Client: How does a nanobody grip a site where arginines and lysines sit beside aspartates, with only a little nonpolar surface? My target is a DUF3489 domain-containing protein from Alphaproteobacteria.

Target: MATSPNTAPKSSASPGSKLGQIIRLLQRTKGATIDDLVDATGWQPHSVRGAISGQLKKRHGLDVTATNDETRGRVYRLPKKAKTGGAK

Starting nanobody: DVQLVESGGGLVQPGGSLRLSCAASGRTSIIGLVGWFRQAPGKEREFIGAINVDTGRTYYALSEKGRFTISRDNSKNTLYLQMNSLRPEDTAVYYCAASLSEDSLEEELFEYWGQGTLVTVSS

The predicted pose of the binder on its target:
């Protein structure tokens, strides 16, 4: 007789989790657009831009780069120095 | 938002097989990993496996021992969990979950979850 809660983990809306979401998306091989980051965080575009320039670049010193993609527009990335390949 | 809906659960006899489906909709372009978890009555939720949506690479928990296979539809909108040689201890609610990460399998990084589908294995 299973009576476990049917609720999966709570929505991840915490502020610390939002900055973490941005970092994780920027670290993906394909990077992220502002729209991607807005979609993930639920923040306004200007708040996402402020987090990149203020929190990531200025406060944490992260080297966020941007390139223009013909299809996606401006794409932001956190470059990785890490090894290529490693399974995980 | 990302919406995940599991289906395919039900009652199956020991030794049988069952294929679960997970349909993803909404902002799926932000998803890096989609995977399966389960929670048996009175137990902690456990990771079964996941797939990287861009590369197609699969990951399985060591406890799997090869009875479960993750695959996806050519359309890439649906993830499957093929379960073979089912046993009563596989009775659980099975969840589909998605993460923004492309390479981190920590449960806490899976931020999008379906409501689950019940699988009952009984004689």
């Amino acid at each position: 007789m299973a009576t476990s809660p049917n609720t999966a983990p709570k929505s991840s809306a915490s502020p610390g989790s939002k900055l973490g979401q941005i970092i994780r998306l920027l670290q993906r091989t394909k990077g992220a657009t502002i729209d991607d980051l807005v979609d993930a965080t639920g923040w306004q575009p200007h708040s996402v831009r402020g987090a990149i320039s203020g929190q990531l670049k200025k406060r944490h010193g992260l080297d966020v780069t941007a390139t223009n993609d013909e299809t996606r527009g401006r794409v932001y990335r956190l470059p990785k120095k890490a090894k290529t390949g490693g399974a995980k | 938002d990302v919406q995940l809906v599991e289906s395919g659960g039900g009652l199956v006899q020991p030794g049988g097989s069952l294929r679960l489906s997970c349909a993803a909709s909404g902002r799926t372009s932000i998803i890096g990993l989609v995977g399966w978890f389960r929670q048996a009555p009175g137990k902690e939720r456990e990771f079964i496996g996941a797939i990287n949506v861009d590369t197609g690479r699969t990951y399985y928990a060591l406890s799997e021992k090869g009875r479960f296979t993750i695959s996806r539809d050519n359309s890439k909108n649906t993830l499957y969990l093929q379960m073979n040689s089912l046993r009563p201890e596989d009775t659980a609610v099975y969840y589909c979950a998605a993460s923004l990460s492309e390479d981190s399998l920590e449960e806490e990084l899976f931020e999008y979850w379906g409501q689950g589908t019940l699988v009952t294995v009984s004689s």

Consultant: It has to accommodate both charges. Every structure and outcome here is a computed view of the interface, not a measurement. Numbering runs sequentially along each chain, without an antibody scheme.

At the start, the binder's CDR1 lies against target D36, D39 and A40, while D54 in CDR2 pairs with target R28 and K30. CDR3 covers target Q21 and L25 and forms salt bridges to R24 and K80.

Client: What about R to N at position 27 in CDR1, with L to I at 100 and E to N at 111 in CDR3?

Consultant: Predicted affinity falls, so the starting design stays. Originally R27 touches target D39, L100 rests on Q21 and L25, and E111 bonds to Q21 and R24. The variant has no reliable pose, though removing the charge facing R24 may contribute.

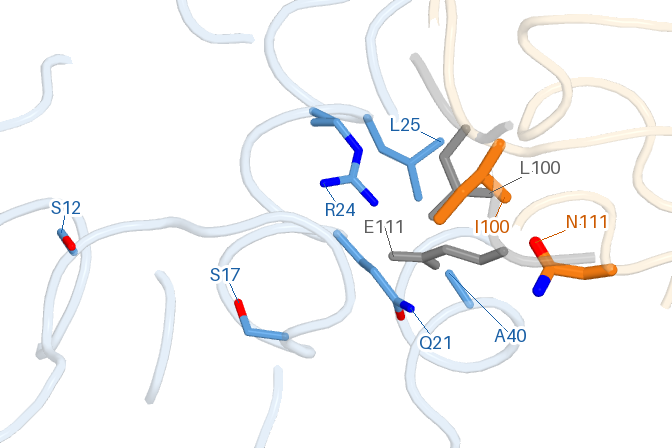
L to I at 100 and E to N at 111 near target Q21, R24 and L25, with old side chains gray, new ones orange and target residues blue. The close-ups each come from a single predicted structure, whose polar contacts are dashed; some don't hold up in repeat predictions, and the text doesn't count them.

Client: And S to H at position 29 in CDR1?

Consultant: Predicted affinity rises, making this the best design so far. Serine's backbone hydrogen bond to target K30 gives way to a histidine that lies against D39 and hydrogen-bonds to it. A larger hydrogen-bond donor plausibly suits that carboxylate. The binder also shifts, bringing its E102 against target T29.

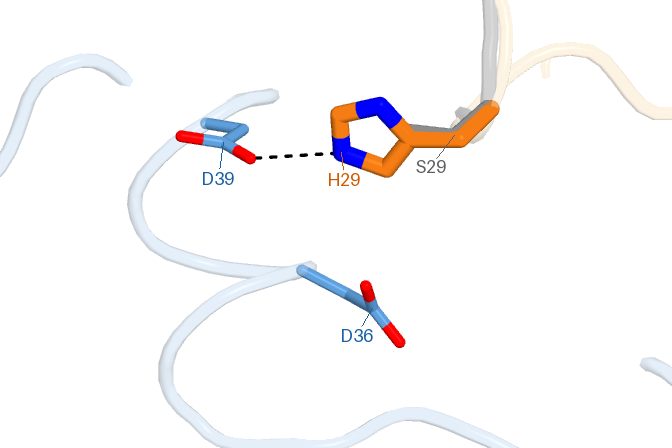
S to H at 29 near target D36 and D39, with the old binder laid onto the new pose.

Client: Suppose we add R to Y at 27, plus E to D at 102 and L to F at 109 in CDR3?

Consultant: The calculation favors this design, and all three swaps carry forward. Y27 still touches target D39, without the salt bridge arginine makes in the preceding design. D102 keeps the contact with target R28 and the hydrogen bonds to T29. F109 rests on target R24, where leucine touches P15 too. An aromatic ring can suit arginine, but no swap earns individual credit.

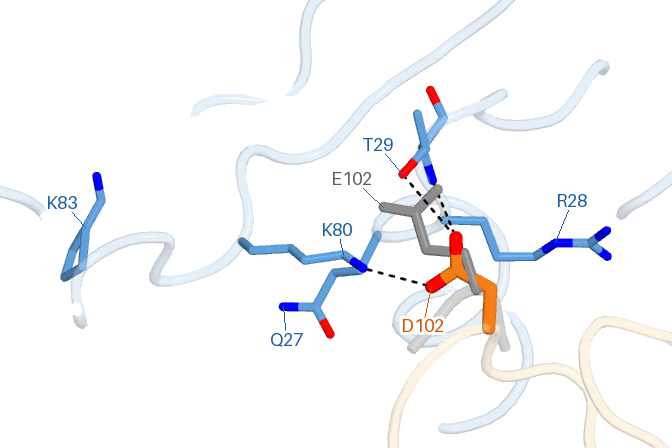
E to D at 102 beside target R28 and T29.

Client: What of Y to R at 27 and I to L at 31 in CDR1, with S to D at 101 in CDR3?

Consultant: Predicted affinity falls sharply. Beforehand, Y27 meets target D39, I31 makes a backbone hydrogen bond to R28, and S101 only grazes R24 and R28. Afterwards no dependable pose emerges, so the cause stays unresolved.

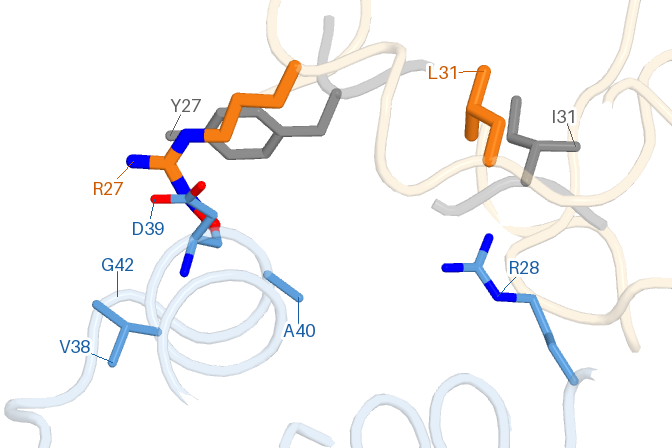
Y to R at 27 and I to L at 31 near target R28 and D39.

Client: How does D to G at position 103 in CDR3 fare?

Consultant: It is strongly disfavored. D103 forms a salt bridge with target K80, whereas glycine makes no lasting contact. The lost charge pair probably matters, and glycine may also loosen the loop.

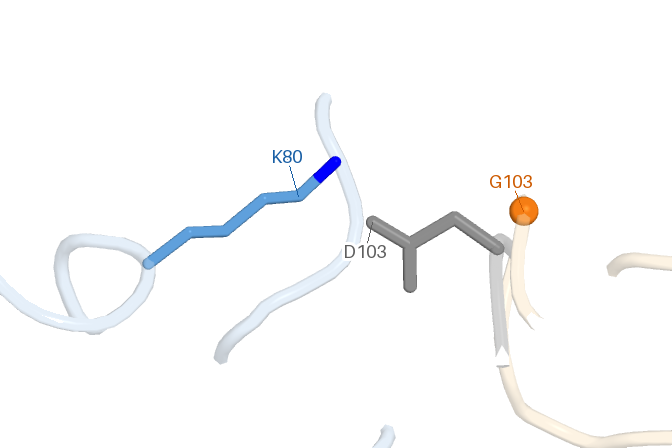
D to G at 103 beside target K80.

Client: And E to V at position 107 in CDR3?

Consultant: Predicted affinity falls. The pose moves, but neither residue steadily touches the target, so direct contacts don't explain it.

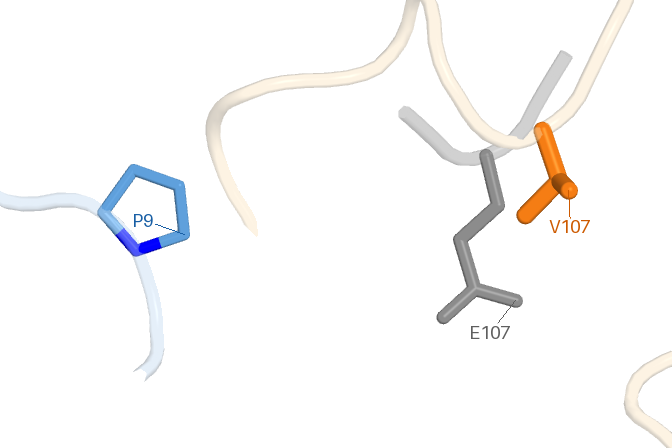
E to V at 107 near target P9.

Client: What about Y to R at 27 with D to E at 102?

Consultant: The calculation heavily disfavors the pair. Y27's contact with target D39 and D102's hold on R28 and T29 give way to an uncertain pose. Since the binder retains F109, that residue alone seems insufficient for the earlier gain.

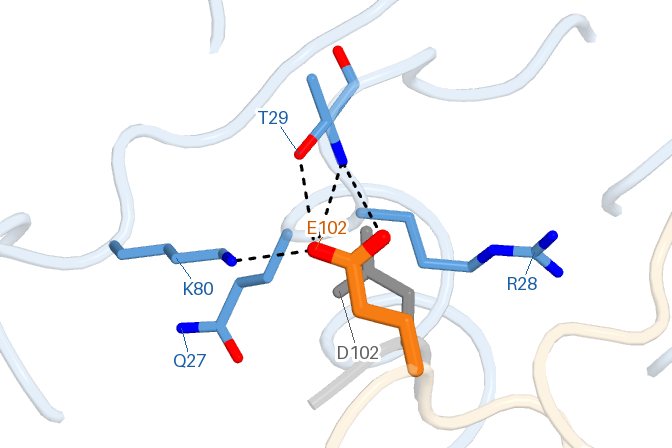
D to E at 102 beside target R28 and T29.

Client: And Y to N at position 27?

Consultant: Predicted affinity is about level, and tyrosine stays. Asparagine also lies against target D39, although binder I31 loses its backbone bond to R28. The ring appears dispensable here.

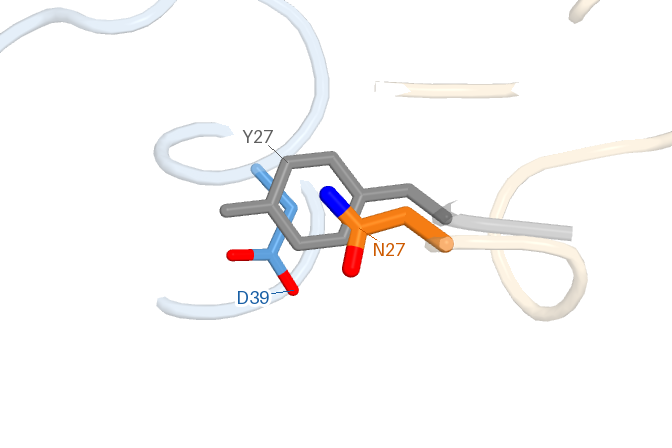
Y to N at 27 beside target D39.

Client: What does E to L at position 108 in CDR3 do?

Consultant: It is disfavored. Neither side chain has a steady target partner, but the binder moves and its I31 loses the bond to target R28, suggesting an indirect effect.

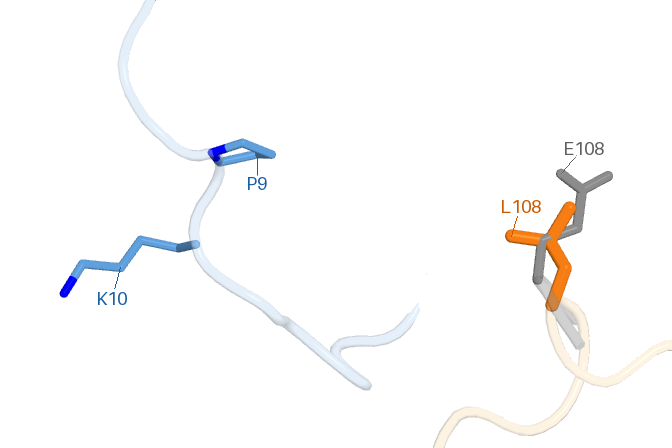
E to L at 108 near target P9 and K10.

Client: How about E to S at position 111?

Consultant: Predicted affinity falls. Glutamate's salt bridge with target R24 disappears and the pose shifts. Short, neutral serine makes no replacement contact, which suggests that reach and charge are useful here.

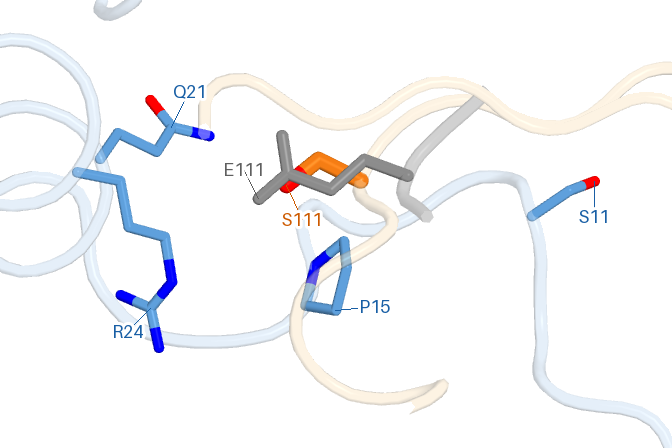
E to S at 111 near target Q21 and R24.

Client: And L to I at 100 with F to V at 110, both in CDR3?

Consultant: Predicted affinity drops steeply. Isoleucine keeps leucine's contacts with target Q21 and L25 and adds R24, while position 110 has no steady contact either way. In the shifted pose, binder I30 gains target D36 and I31 loses its bond to R28. Added contacts need not help; perhaps these two beta-branched residues reshape the loop.

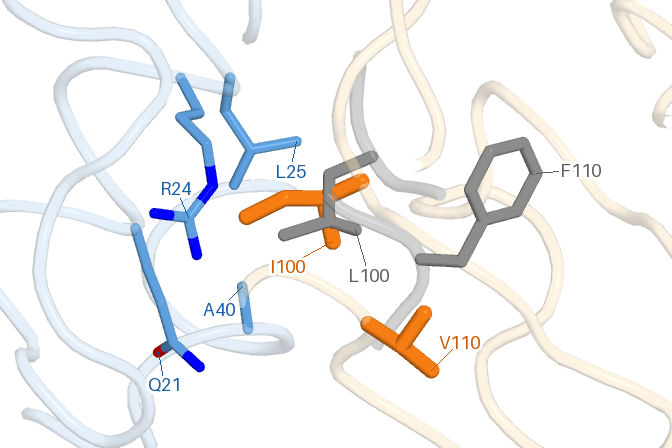
L to I at 100 and F to V at 110 near target Q21, R24 and L25.

Client: What about I to S at 31, S to T at 101 and D to S at 102?

Consultant: That design is strongly disfavored, with no convincing pose. All three original residues lie by target R28, and D102 also hydrogen-bonds to T29. Removing an acid beside arginine could hurt, but the swaps can't be separated.

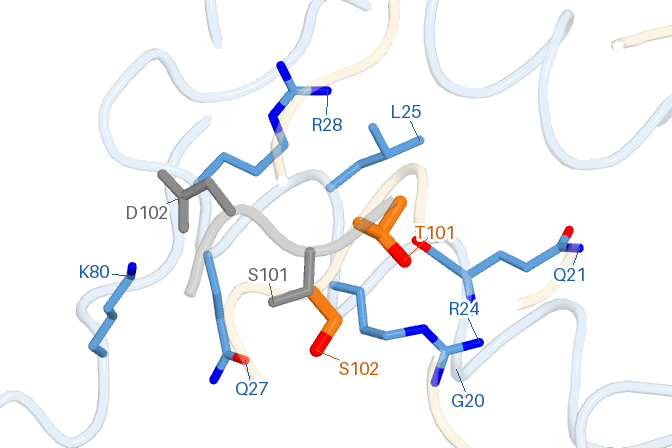
D to S at 102 and S to T at 101 near target R24 and R28, with the variant laid onto the earlier pose.

Client: And S to V at position 101 alone?

Consultant: Predicted affinity falls sharply. Serine merely brushes target R24 and R28, yet with valine the binder cannot be placed reliably. The loop may need something small and polar here.

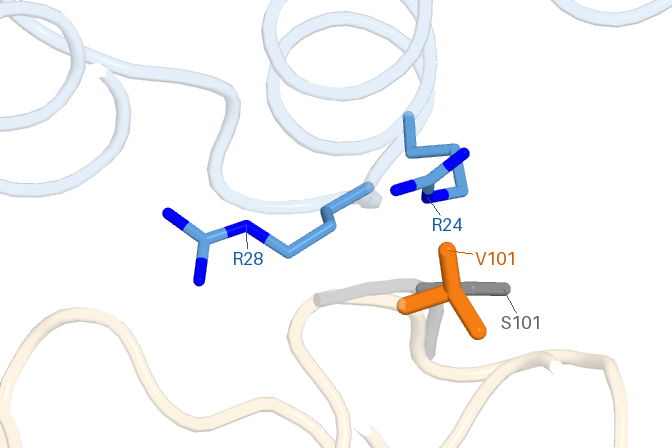
S to V at 101 near target R24 and R28.

Client: What happens with L to I at 100 and D to G at 102?

Consultant: The calculation strongly disfavors it and settles on no clear pose. The swaps reshape the side chain covering target Q21 and L25 and remove the one engaging R28 and T29. Either could be responsible.

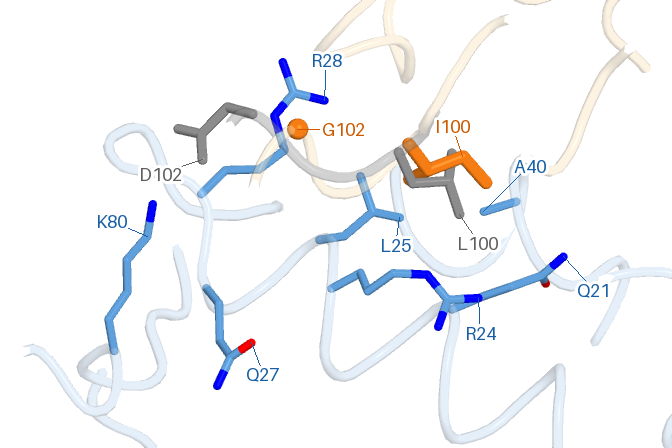
L to I at 100 and D to G at 102 near target L25 and R28, with the variant laid onto the earlier pose.

Client: And Y to R at 27 with I to L at 31?

Consultant: Predicted affinity falls a long way. Arginine keeps the contact with target D39 and adds a salt bridge, but the pose shifts and L31 only skims R28, without isoleucine's backbone bond. A new charge pair is no guarantee of improvement.

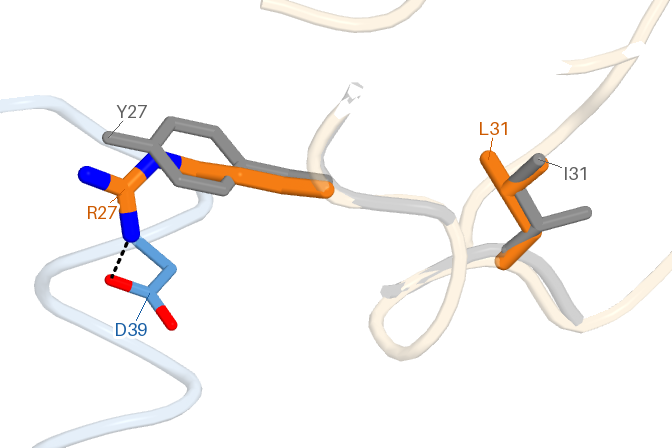
Y to R at 27 and I to L at 31 with target D39, the old binder laid onto the new pose.

Client: How about L to M at 100 and F to M at 109?

Consultant: The pair is disfavored. The target partners are unchanged: Q21 and L25 for position 100, and R24 for 109. Flexible methionines may fit those surfaces less snugly.

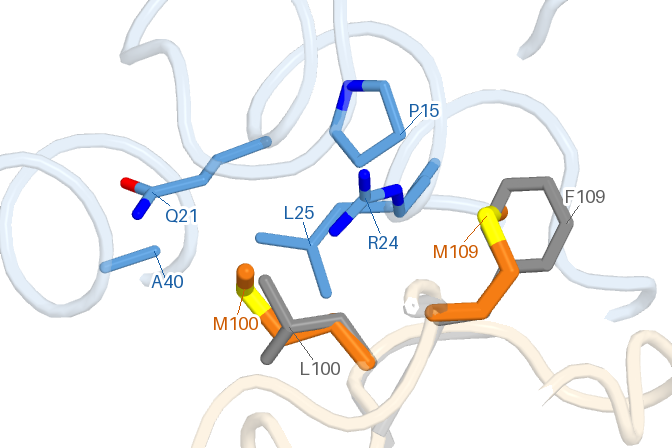
L to M at 100 and F to M at 109 near target Q21, R24 and L25.

Client: What of Y to R at 27 with I to V at 31?

Consultant: There is a large fall in predicted affinity. No trustworthy pose shows what becomes of the contacts with target D39 and R28. Every return to R27 fares badly, but always alongside another swap.

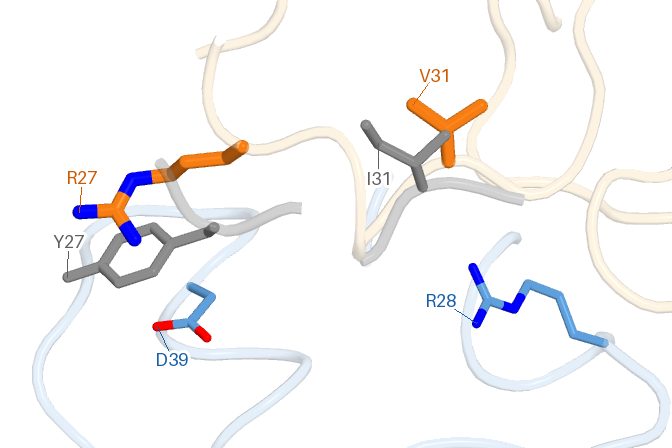
Y to R at 27 and I to V at 31 near target R28 and D39.

Client: And S to D at 104 with E to K at 106, in CDR3?

Consultant: Predicted affinity rises, and both swaps join the best design so far. Neither position holds the target before or after. The pose shifts and binder I31 even loses its bond to target R28, so the contacts leave this gain unexplained.

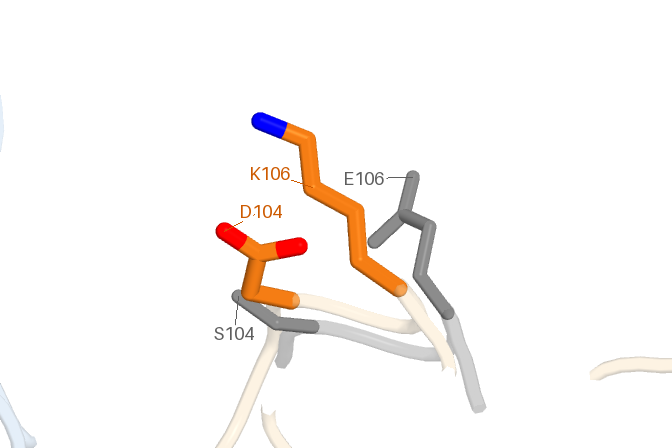
S to D at 104 and E to K at 106, with no target residue close enough to draw.

Client: What about H to Y at 29 with S to W at 101?

Consultant: That design is heavily disfavored and has no dependable pose. It replaces the histidine bonded to target D39 and puts a bulky ring where serine just grazes R24. Lost bonding and crowding are both plausible.

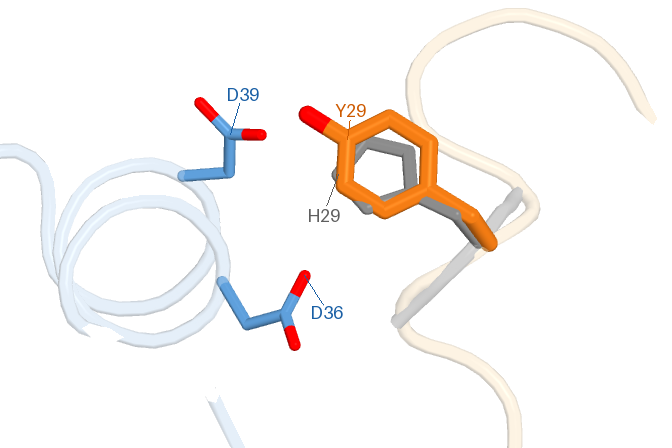
H to Y at 29 near target D36 and D39, with the variant laid onto the earlier pose.

Client: Which design is best overall?

Consultant: The one carrying Y27, H29, D102, D104, K106 and F109. Its predicted affinity is far above that of the starting design, with moderate confidence in the modelled interface.

Final nanobody: DVQLVESGGGLVQPGGSLRLSCAASGYTHIIGLVGWFRQAPGKEREFIGAINVDTGRTYYALSEKGRFTISRDNSKNTLYLQMNSLRPEDTAVYYCAASLSDDDLKEEFFEYWGQGTLVTVSS

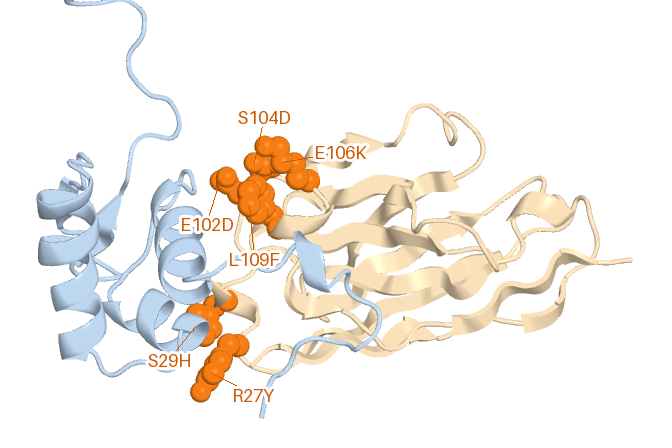
The whole final complex, with the target pale blue, the binder pale orange and side chains that differ from the start as orange spheres.

Client: So what does this target want from a binder?

Consultant: The predictions favor acids facing its basic residues: binder D103 at target K80, E111 at R24, D54 at K30, and D102 against R28 while hydrogen-bonding to T29. Single swaps support the first two. They also favor binder H29 as a hydrogen-bond partner for target D39, with tyrosine or asparagine at position 27.

Nonpolar cover comes from binder L100 on target Q21 and L25, F109 on R24, and I30 on D36 and A40. The binder's D104 and K106 are favored together, apparently indirectly.

The calculation argues against removing the acids at 103 and 111, enlarging S101, or making 107 or 108 hydrophobic. Restoring R27 and replacing I31 or L100 also look unfavorable, though that evidence comes only from combined swaps.